Q: The target is a YcgL domain-containing protein from a Halieaceae bacterium: MSECEPIEVDIYKTARRAETFLFVPAGVSPDAWPDGLADTFSPAERVMGLTLTAQQPLAAQPATEVMAAIKERGYFLQLPPNPISAVSPEESAEC

The starting nanobody, numbered sequentially along its chain: DVQLVESGGGLVQAGGSLGLSCAASGTIDSDGVMGWYRQAPGKQREMVATSLSPNLIIYADSAKGRFTISRDNAKNTVYLQMNSLKPEDTAVYYCNYKVFYSDGTSENYWGQGTQVTVSS

Predicted structure:
Amino acid sequence: MSECEPIEVDIYKTARRAETFLFVPAGVSPDAWPDGLADTFSPAERVMGLTLTAQQPLAAQPATEVMAAIKERGYFLQLPPNPISAVSPEESAEC
Amino acid sequence: DVQLVESGGGLVQAGGSLGLSCAASGTIDSDGVMGWYRQAPGKQREMVATSLSPNLIIYADSAKGRFTISRDNAKNTVYLQMNSLKPEDTAVYYCNYKVFYSDGTSENYWGQGTQVTVSS
Repeated sequence: MSECEPIEVDIYKTARRAETFLFVPAGVSPDAWPDGLADTFSPAERVMGLTLTAQQPLAAQPATEVMAAIKERGYFLQLPPNPISAVSPEESAEC
Repeated sequence: DVQLVESGGGLVQAGGSLGLSCAASGTIDSDGVMGWYRQAPGKQREMVATSLSPNLIIYADSAKGRFTISRDNAKNTVYLQMNSLKPEDTAVYYCNYKVFYSDGTSENYWGQGTQVTVSS
């Protein structure tokens, strides 16, 4: 029994924001992004697809936080790690 | 006009280790995406490891815990350290470099590939 189902995502990048990545459900094109997101993250290009699991290491936050954001609002914007902020990965629901 | 040259492939026994390297000639954008792909006979090319940034690295499930990608931007080189090799890791390994431009265009570069053969 798994409490956390993997999510198929596409990862996007824009040359205008170094080390910044956008995670969206696989197959969701930029035309379907919320207007504010498309305006601030354009021009964007898909870098790769990913089966996102709770165990996926990510730079700034636990993968479970990204998965929750995608389920709640349909995307997650990963910003570069803040060198002053000591944000520890939180243990989350078991997967 | 970036050229990628892979090296380090060869024949290794199961359980062994092999280090691949990929040297890039020309100007490399430090914000570019580099990675390793492989293609076994009769199969589609698949991602093995991708370094989206120094702090965001994605591994295929088949590579997790055994393979490590790293970059040396000063040498324009990306590496793939492969440990605990299995016969199913036998494939041609390709280096990939993708650069994104502020005008919304991108370029995608591939090396010629290096053969890795893992004997049982």

All structures and effects on binding here are computed predictions, not laboratory measurements.

Say what p.Asn55Tyr with p.Ser102Glu does to the interaction with the target.

A: It is predicted to tighten it. In the binder's CDR2, Asn55 lies against target Ala59, whereas Tyr55 reaches target Pro81, and aromatic rings often stack well on proline. Neighbouring Leu56 trades target Leu58 for Phe23. CDR3 position 102 only grazes the target either way, so the tyrosine is the likelier contributor, though neither mutation is isolated. This mutant becomes the reference, the design that further mutations build on until another beats it.

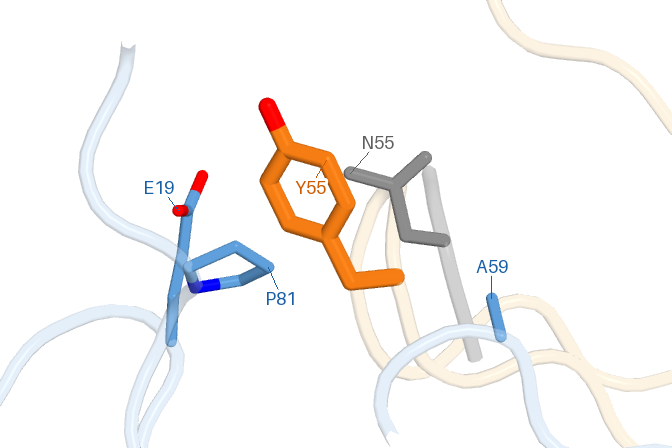
The p.Asn55Tyr site, with the old side chain gray, the new one orange, and target Glu19, Ala59 and Pro81 blue. Each close-up shows one of several predicted models, with close polar atoms joined by dashes; the text follows the consensus of the predictions, so the two can differ.

Q: Would you expect p.Asp31Tyr, p.Leu56Ile, p.Glu102Asp and p.Asp103Ser together to loosen the binder's hold?

A: Yes, the predicted hold loosens. Asp31 in CDR1 forms a salt bridge with target Lys13 and a hydrogen bond to the backbone of target Glu19. Tyrosine loses both, keeping only the contact with target Ala18. Ile56 stays on target Phe21 but exchanges Phe23 for Ala59 and Gln78, while binder positions 102 and 103 remain peripheral. Binder Ser106 also loses its hydrogen bonds to target Glu45. The missing polar links plausibly explain the decline, and the reference stays.

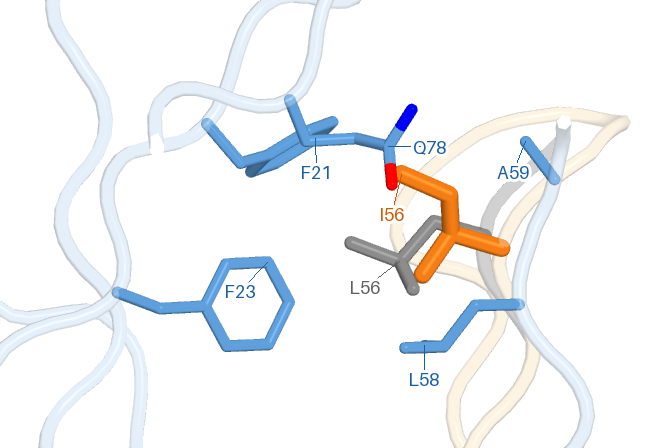
The p.Leu56Ile site with target Phe21, Phe23, Leu58, Ala59 and Gln78.

Q: Say we engineered p.Thr50Gln, p.Ser53Trp, p.Ile58Val and p.Glu102Phe into the binder. Gain, loss, or no real change?

A: A large predicted loss, with no reliable placement on the target. In the reference's CDR2, Thr50 and Ile58 rest on target Met48, Ile58 also meets Leu50, and Ser53 sits against target Glu19 and Phe21. Larger residues at 50 and 53 may crowd this surface while valine underfills it, but the cause cannot be singled out.

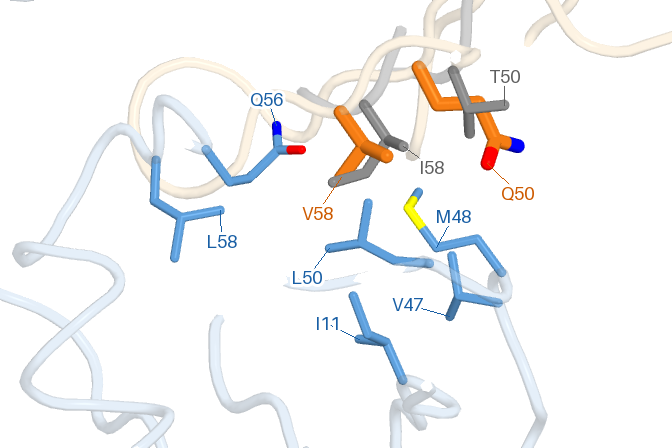
The p.Ile58Val and p.Thr50Gln sites with target Val47, Met48, Leu50 and Leu58.

Q: Would the p.Asp31Trp and p.Val33Ser mutant hurt the binder's grip?

A: Yes, predicted binding weakens sharply, and no convincing complex emerges. Tryptophan cannot replace the charge that binder Asp31 offers target Lys13, and serine is a small, polar substitute for Val33 against the nonpolar target Val47. Either CDR1 change could be responsible.

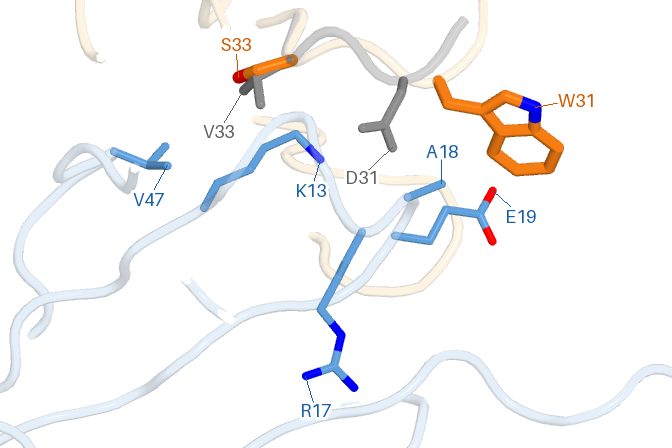
The p.Asp31Trp and p.Val33Ser mutations laid onto the reference pose, near target Lys13, Ala18, Glu19 and Val47.

Q: How would p.Leu52Gly with p.Ile58Val change the interaction?

A: It is expected to weaken it greatly. Binder Leu52 nestles among target Phe21, Val47 and Met48, whereas glycine only skims Phe21. Val58 keeps target Met48 but no longer reaches Leu50, and binder Leu56 loses target Phe23. Both mutations remove carbon from a hydrophobic patch, which probably leaves it poorly covered.

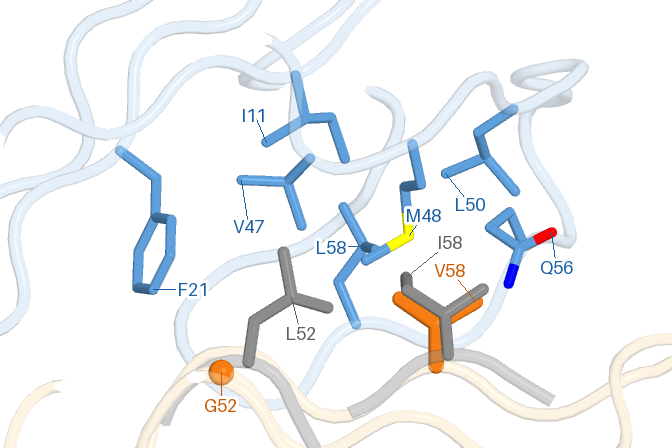
The p.Ile58Val and p.Leu52Gly sites with target Phe21, Val47, Met48 and Leu50.

Q: Say what p.Val33Ala with p.Ile58Glu does to the interaction.

A: It loosens it drastically in the prediction, leaving the binder's position uncertain. Alanine offers target Val47 less surface than Val33 does, and glutamate brings a charge to where Ile58 meets target Met48 and Leu50. Burying a charge without a partner is usually costly, though both changes may matter.

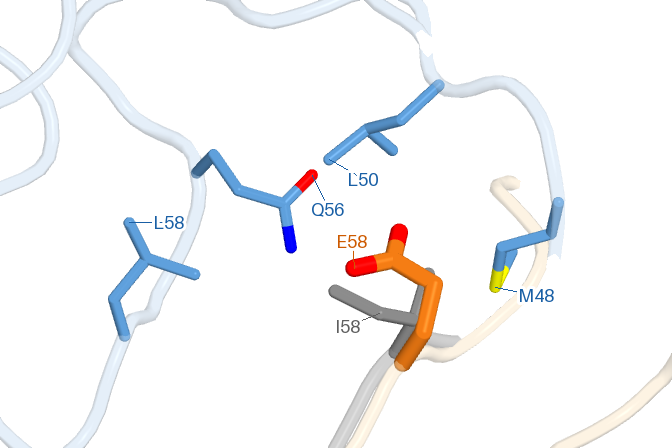
The p.Ile58Glu mutation laid onto the reference pose, near target Met48, Leu50, Gln56 and Leu58.

Q: Would you expect p.Asp103Glu with p.Glu107Arg to loosen the hold?

A: No, the predicted hold is about the same. CDR3 position 103 just brushes target Pro43 with either acid, and position 107 has no lasting contact, which probably explains why even a charge reversal is tolerated. Binder Pro54 gains a contact with target Glu19, to no clear benefit. The reference is unchanged.

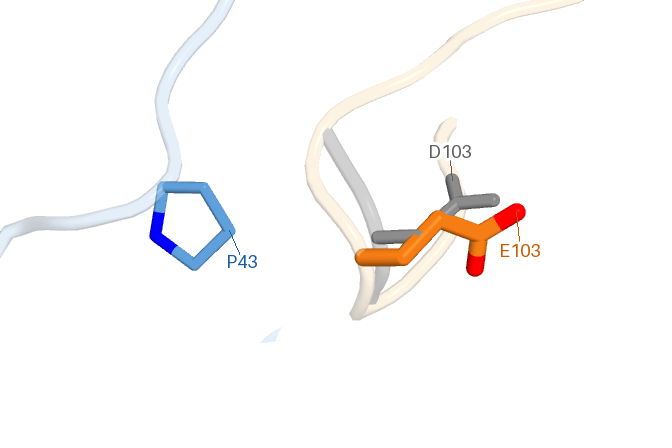
The p.Asp103Glu site with target Pro43.

Q: Say we engineered in p.Val33Ile and p.Lys98Trp. Gain, loss, or no real change?

A: A predicted gain. Ile33 keeps the contact with target Val47 and extends to target Lys13. In CDR3, Lys98 hardly reaches Val47, whereas tryptophan lies against it. Binder Leu52 gives up its own Val47 contact and Ser106 loses a backbone hydrogen bond to target Glu45, but fuller nonpolar coverage seems to outweigh that. Both mutations enter the reference.

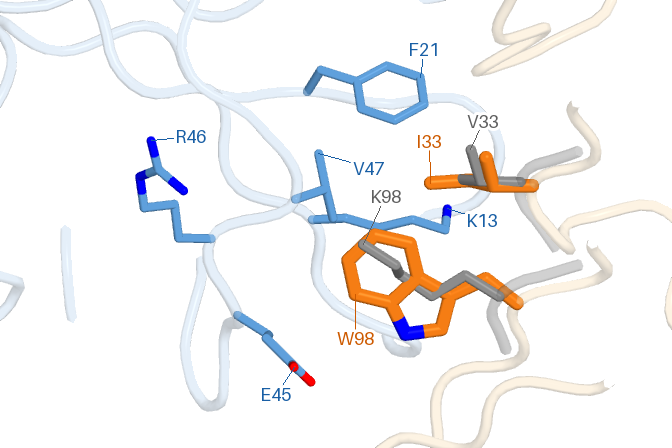
The p.Val33Ile and p.Lys98Trp sites with target Lys13, Glu45, Arg46 and Val47.

Q: Would the p.Tyr101Phe and p.Ser106Tyr mutant hurt the grip?

A: Yes, modelled binding is far weaker, and the binder shifts. Ser106 in CDR3 hydrogen bonds to target Glu45, while Tyr106 ends up against target Ala18, Glu19 and Pro80. Position 101 stays marginal, grazing target Arg16 instead of Ala15. The bulky ring may not fit where serine does, though this pair cannot establish that.

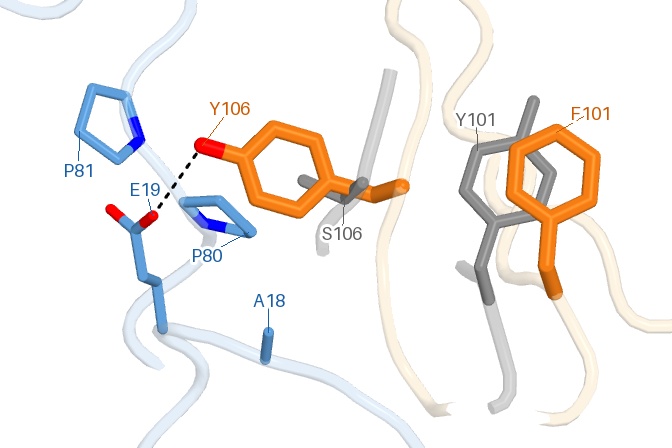
The p.Ser106Tyr and p.Tyr101Phe mutations, with the old binder laid onto the new pose, near target Ala18, Glu19, Pro80 and Pro81.

Q: How would p.Leu56Tyr with p.Phe100Ala change the interaction?

A: It would weaken it severely, by prediction, and the binder docks differently. In the reference, Leu56 covers target Phe21, Phe23 and Leu58, and CDR3's Phe100 spans target Lys13, Glu45 and Val47. In the mutant, Tyr56 lies on another surface, including target Leu37 and Tyr75, and Ala100 sits by target Ala18, Glu19 and Pro80. Disturbing two hydrophobic anchors at once probably undoes the original fit.

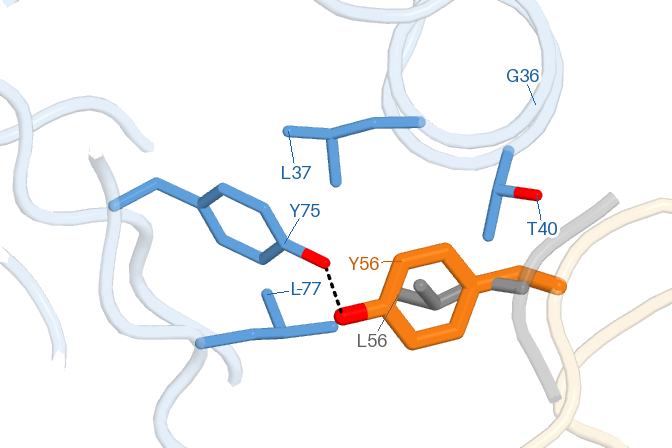
The p.Leu56Tyr mutation, with the old binder laid onto the new pose, near target Gly36, Leu37, Thr40, Tyr75 and Leu77.

Q: Say what p.Pro54Ala, p.Tyr55Val, p.Ile58Val and p.Asp103Tyr together do to the interaction.

A: They are predicted to loosen it greatly, and no dependable pose is found. Binder Pro54 and Asp103 make only glancing contacts, so suspicion falls more on removing the Tyr55 ring from target Pro81 and shortening Ile58 over target Met48 and Leu50. Every mutant so far with Val58 fares badly, but always alongside other changes.

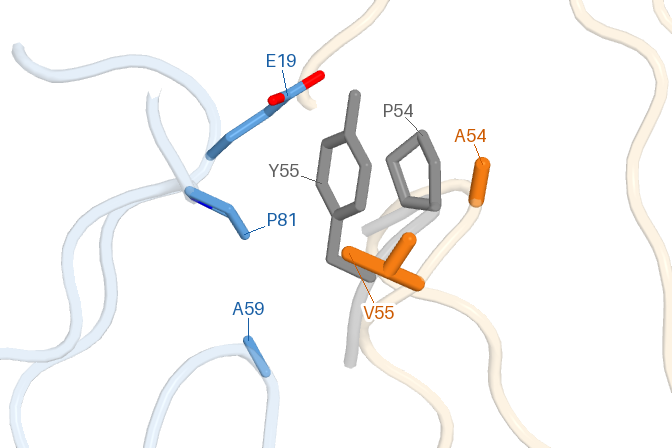
The p.Tyr55Val and p.Pro54Ala mutations laid onto the reference pose, near target Glu19, Ala59 and Pro81.

Q: Would you expect p.Ile33Val with p.Ser53Arg to loosen the hold?

A: Yes, the predicted hold is much looser, with no trustworthy docking. Binder Ile33 touches target Lys13 and Val47, but valine serves there in earlier references, which points toward Arg53. Ser53 fits against target Glu19 and Phe21, and arginine may be too large for that space despite the nearby acid.

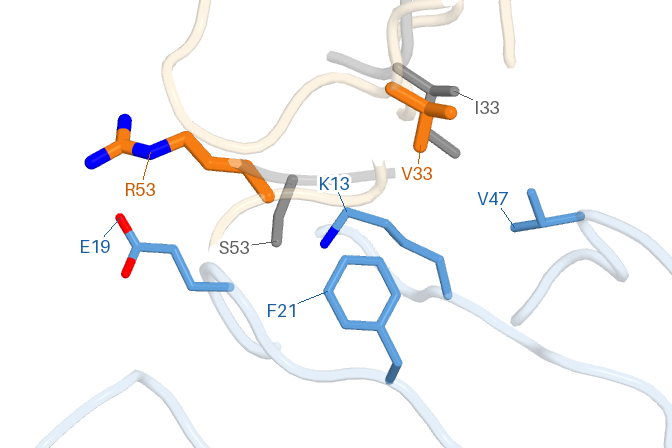
The p.Ile33Val and p.Ser53Arg sites with target Lys13, Glu19, Phe21 and Val47.

Q: Say we engineered in p.Asp29Ser, p.Pro54Arg, p.Ile57Leu and p.Asn108Gln. Gain, loss, or no real change?

A: A gain is predicted. Binder Pro54 scarcely meets target Glu19, whereas Arg54 forms a salt bridge with it. Binder Leu52 also picks up target Ile11, and Tyr55 adds target Pro80. Position 57 only skirts the target around Gln56, and 29 and 108 make no stable contact. The new charge pair is the most plausible cause, though it is not isolated, and all four mutations join the reference.

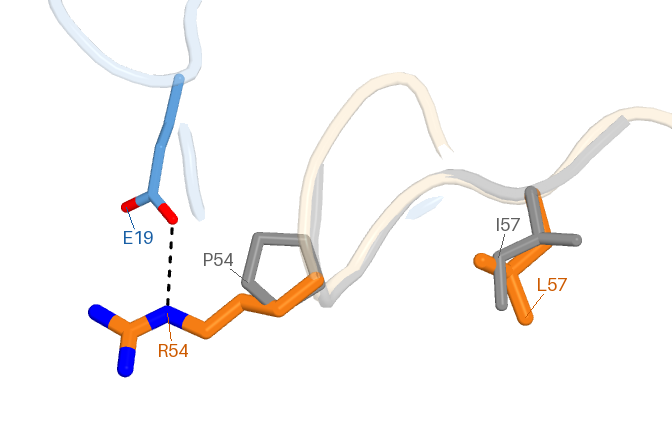
The p.Pro54Arg and p.Ile57Leu sites with target Glu19.

Q: Would the p.Leu52Ile and p.Phe100Leu mutant hurt the grip?

A: Yes, predicted binding falls steeply. Ile52 keeps target Phe21 and Met48 but swaps Ile11 for Val47. Leu100 retains target Lys13 and Glu45 while losing the phenylalanine's contacts with Ala15 and Val47. Binder Ser53, Tyr55 and Leu56 each shed a contact too. Both replacements are hydrophobic, so shape appears to matter as well as chemistry.

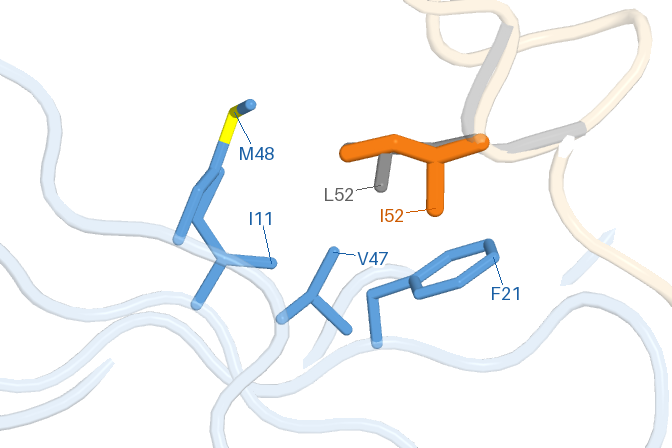
The p.Leu52Ile site with target Ile11, Phe21, Val47 and Met48.

Q: How would p.Asp31Phe, p.Leu52Ile, p.Ile58Met and p.Trp98Leu together change the interaction?

A: They would weaken it greatly, the prediction says, leaving no credible arrangement. Phe31 cannot form the salt bridge to target Lys13, and Leu98 is smaller than the tryptophan covering target Glu45 and Val47. Ile52 and Met58 reshape the surface facing target Met48. With four interface residues altered, blame cannot be assigned.

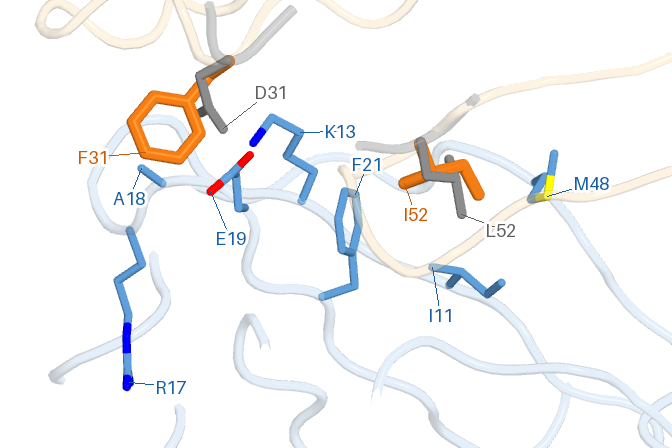
The p.Asp31Phe and p.Leu52Ile mutations laid onto the reference pose, near target Ile11, Lys13, Glu19, Phe21 and Met48.

Q: Say what p.Arg54Pro with p.Tyr55Asn does to the interaction.

A: It is predicted to loosen it. Both mutations restore starting residues. Pro54 gives up the salt bridge to target Glu19, and Asn55 keeps only target Pro81, where tyrosine also covers Glu19, Ala59 and Pro80. This supports the value of the Arg54 and Tyr55 pair without separating their shares.

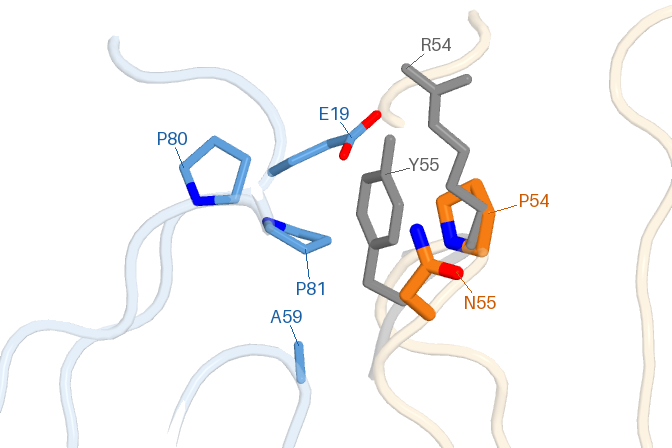
The p.Tyr55Asn and p.Arg54Pro sites with target Glu19, Ala59, Pro80 and Pro81.

Q: Would you expect p.Leu52Arg with p.Ser53Lys to loosen the hold?

A: Yes, a far looser hold is expected, and the binder cannot be placed reliably. Arginine puts a charge where Leu52 meets the hydrophobic target Ile11, Phe21 and Met48. Lysine, like the other large replacements for Ser53, may be too big beside target Glu19 and Phe21.

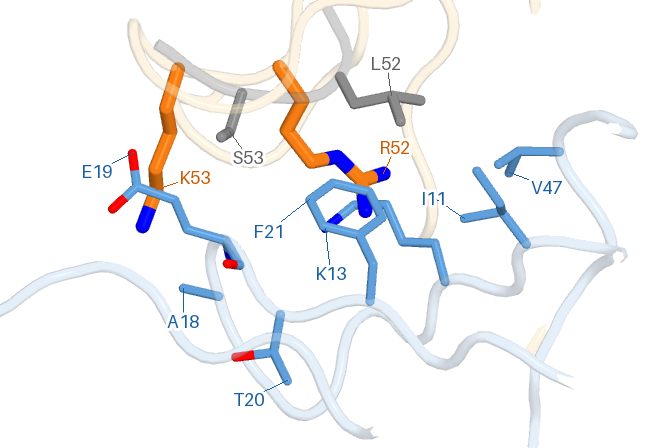
The p.Leu52Arg and p.Ser53Lys mutations laid onto the reference pose, near target Ile11, Lys13, Glu19 and Phe21.

Q: Which design comes out best overall?

A: The reference carrying p.Asp29Ser, p.Val33Ile, p.Pro54Arg, p.Asn55Tyr, p.Ile57Leu, p.Lys98Trp, p.Ser102Glu and p.Asn108Gln. It is predicted to bind far better than the start, with a confidently modelled interface.

Its sequence is: DVQLVESGGGLVQAGGSLGLSCAASGTISSDGIMGWYRQAPGKQREMVATSLSRYLLIYADSAKGRFTISRDNAKNTVYLQMNSLKPEDTAVYYCNYWVFYEDGTSEQYWGQGTQVTVSS

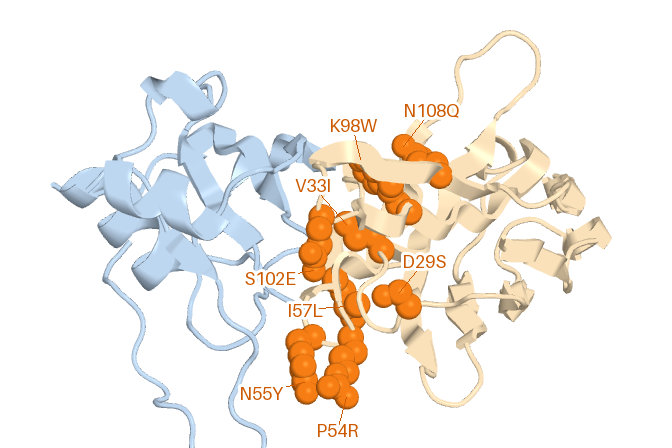
The whole final complex, with the target pale blue, the binder pale orange, and side chains that differ from the start as orange spheres.

Q: What does this target want from a binder?

A: The predictions favor well-fitted nonpolar side chains over its hydrophobic face: binder Leu52 and Leu56 around target Phe21, Thr50 and Ile58 on target Met48, and Ile33, Trp98 and Phe100 around target Val47. An aromatic ring at binder position 55 suits target Pro80 and Pro81. They also favor matched polar partners, with binder Asp31 for target Lys13, Arg54 for target Glu19, and Ser106 for target Glu45.

Because the mutations come in groups, the warnings are inferences. On the binder, avoid shrinking, reshaping or charging the hydrophobic anchors, trading Asp31 for an aromatic residue, or putting bulk at 53 or 106. Peripheral positions such as 103 and 107 appear more tolerant but offer little predicted gain.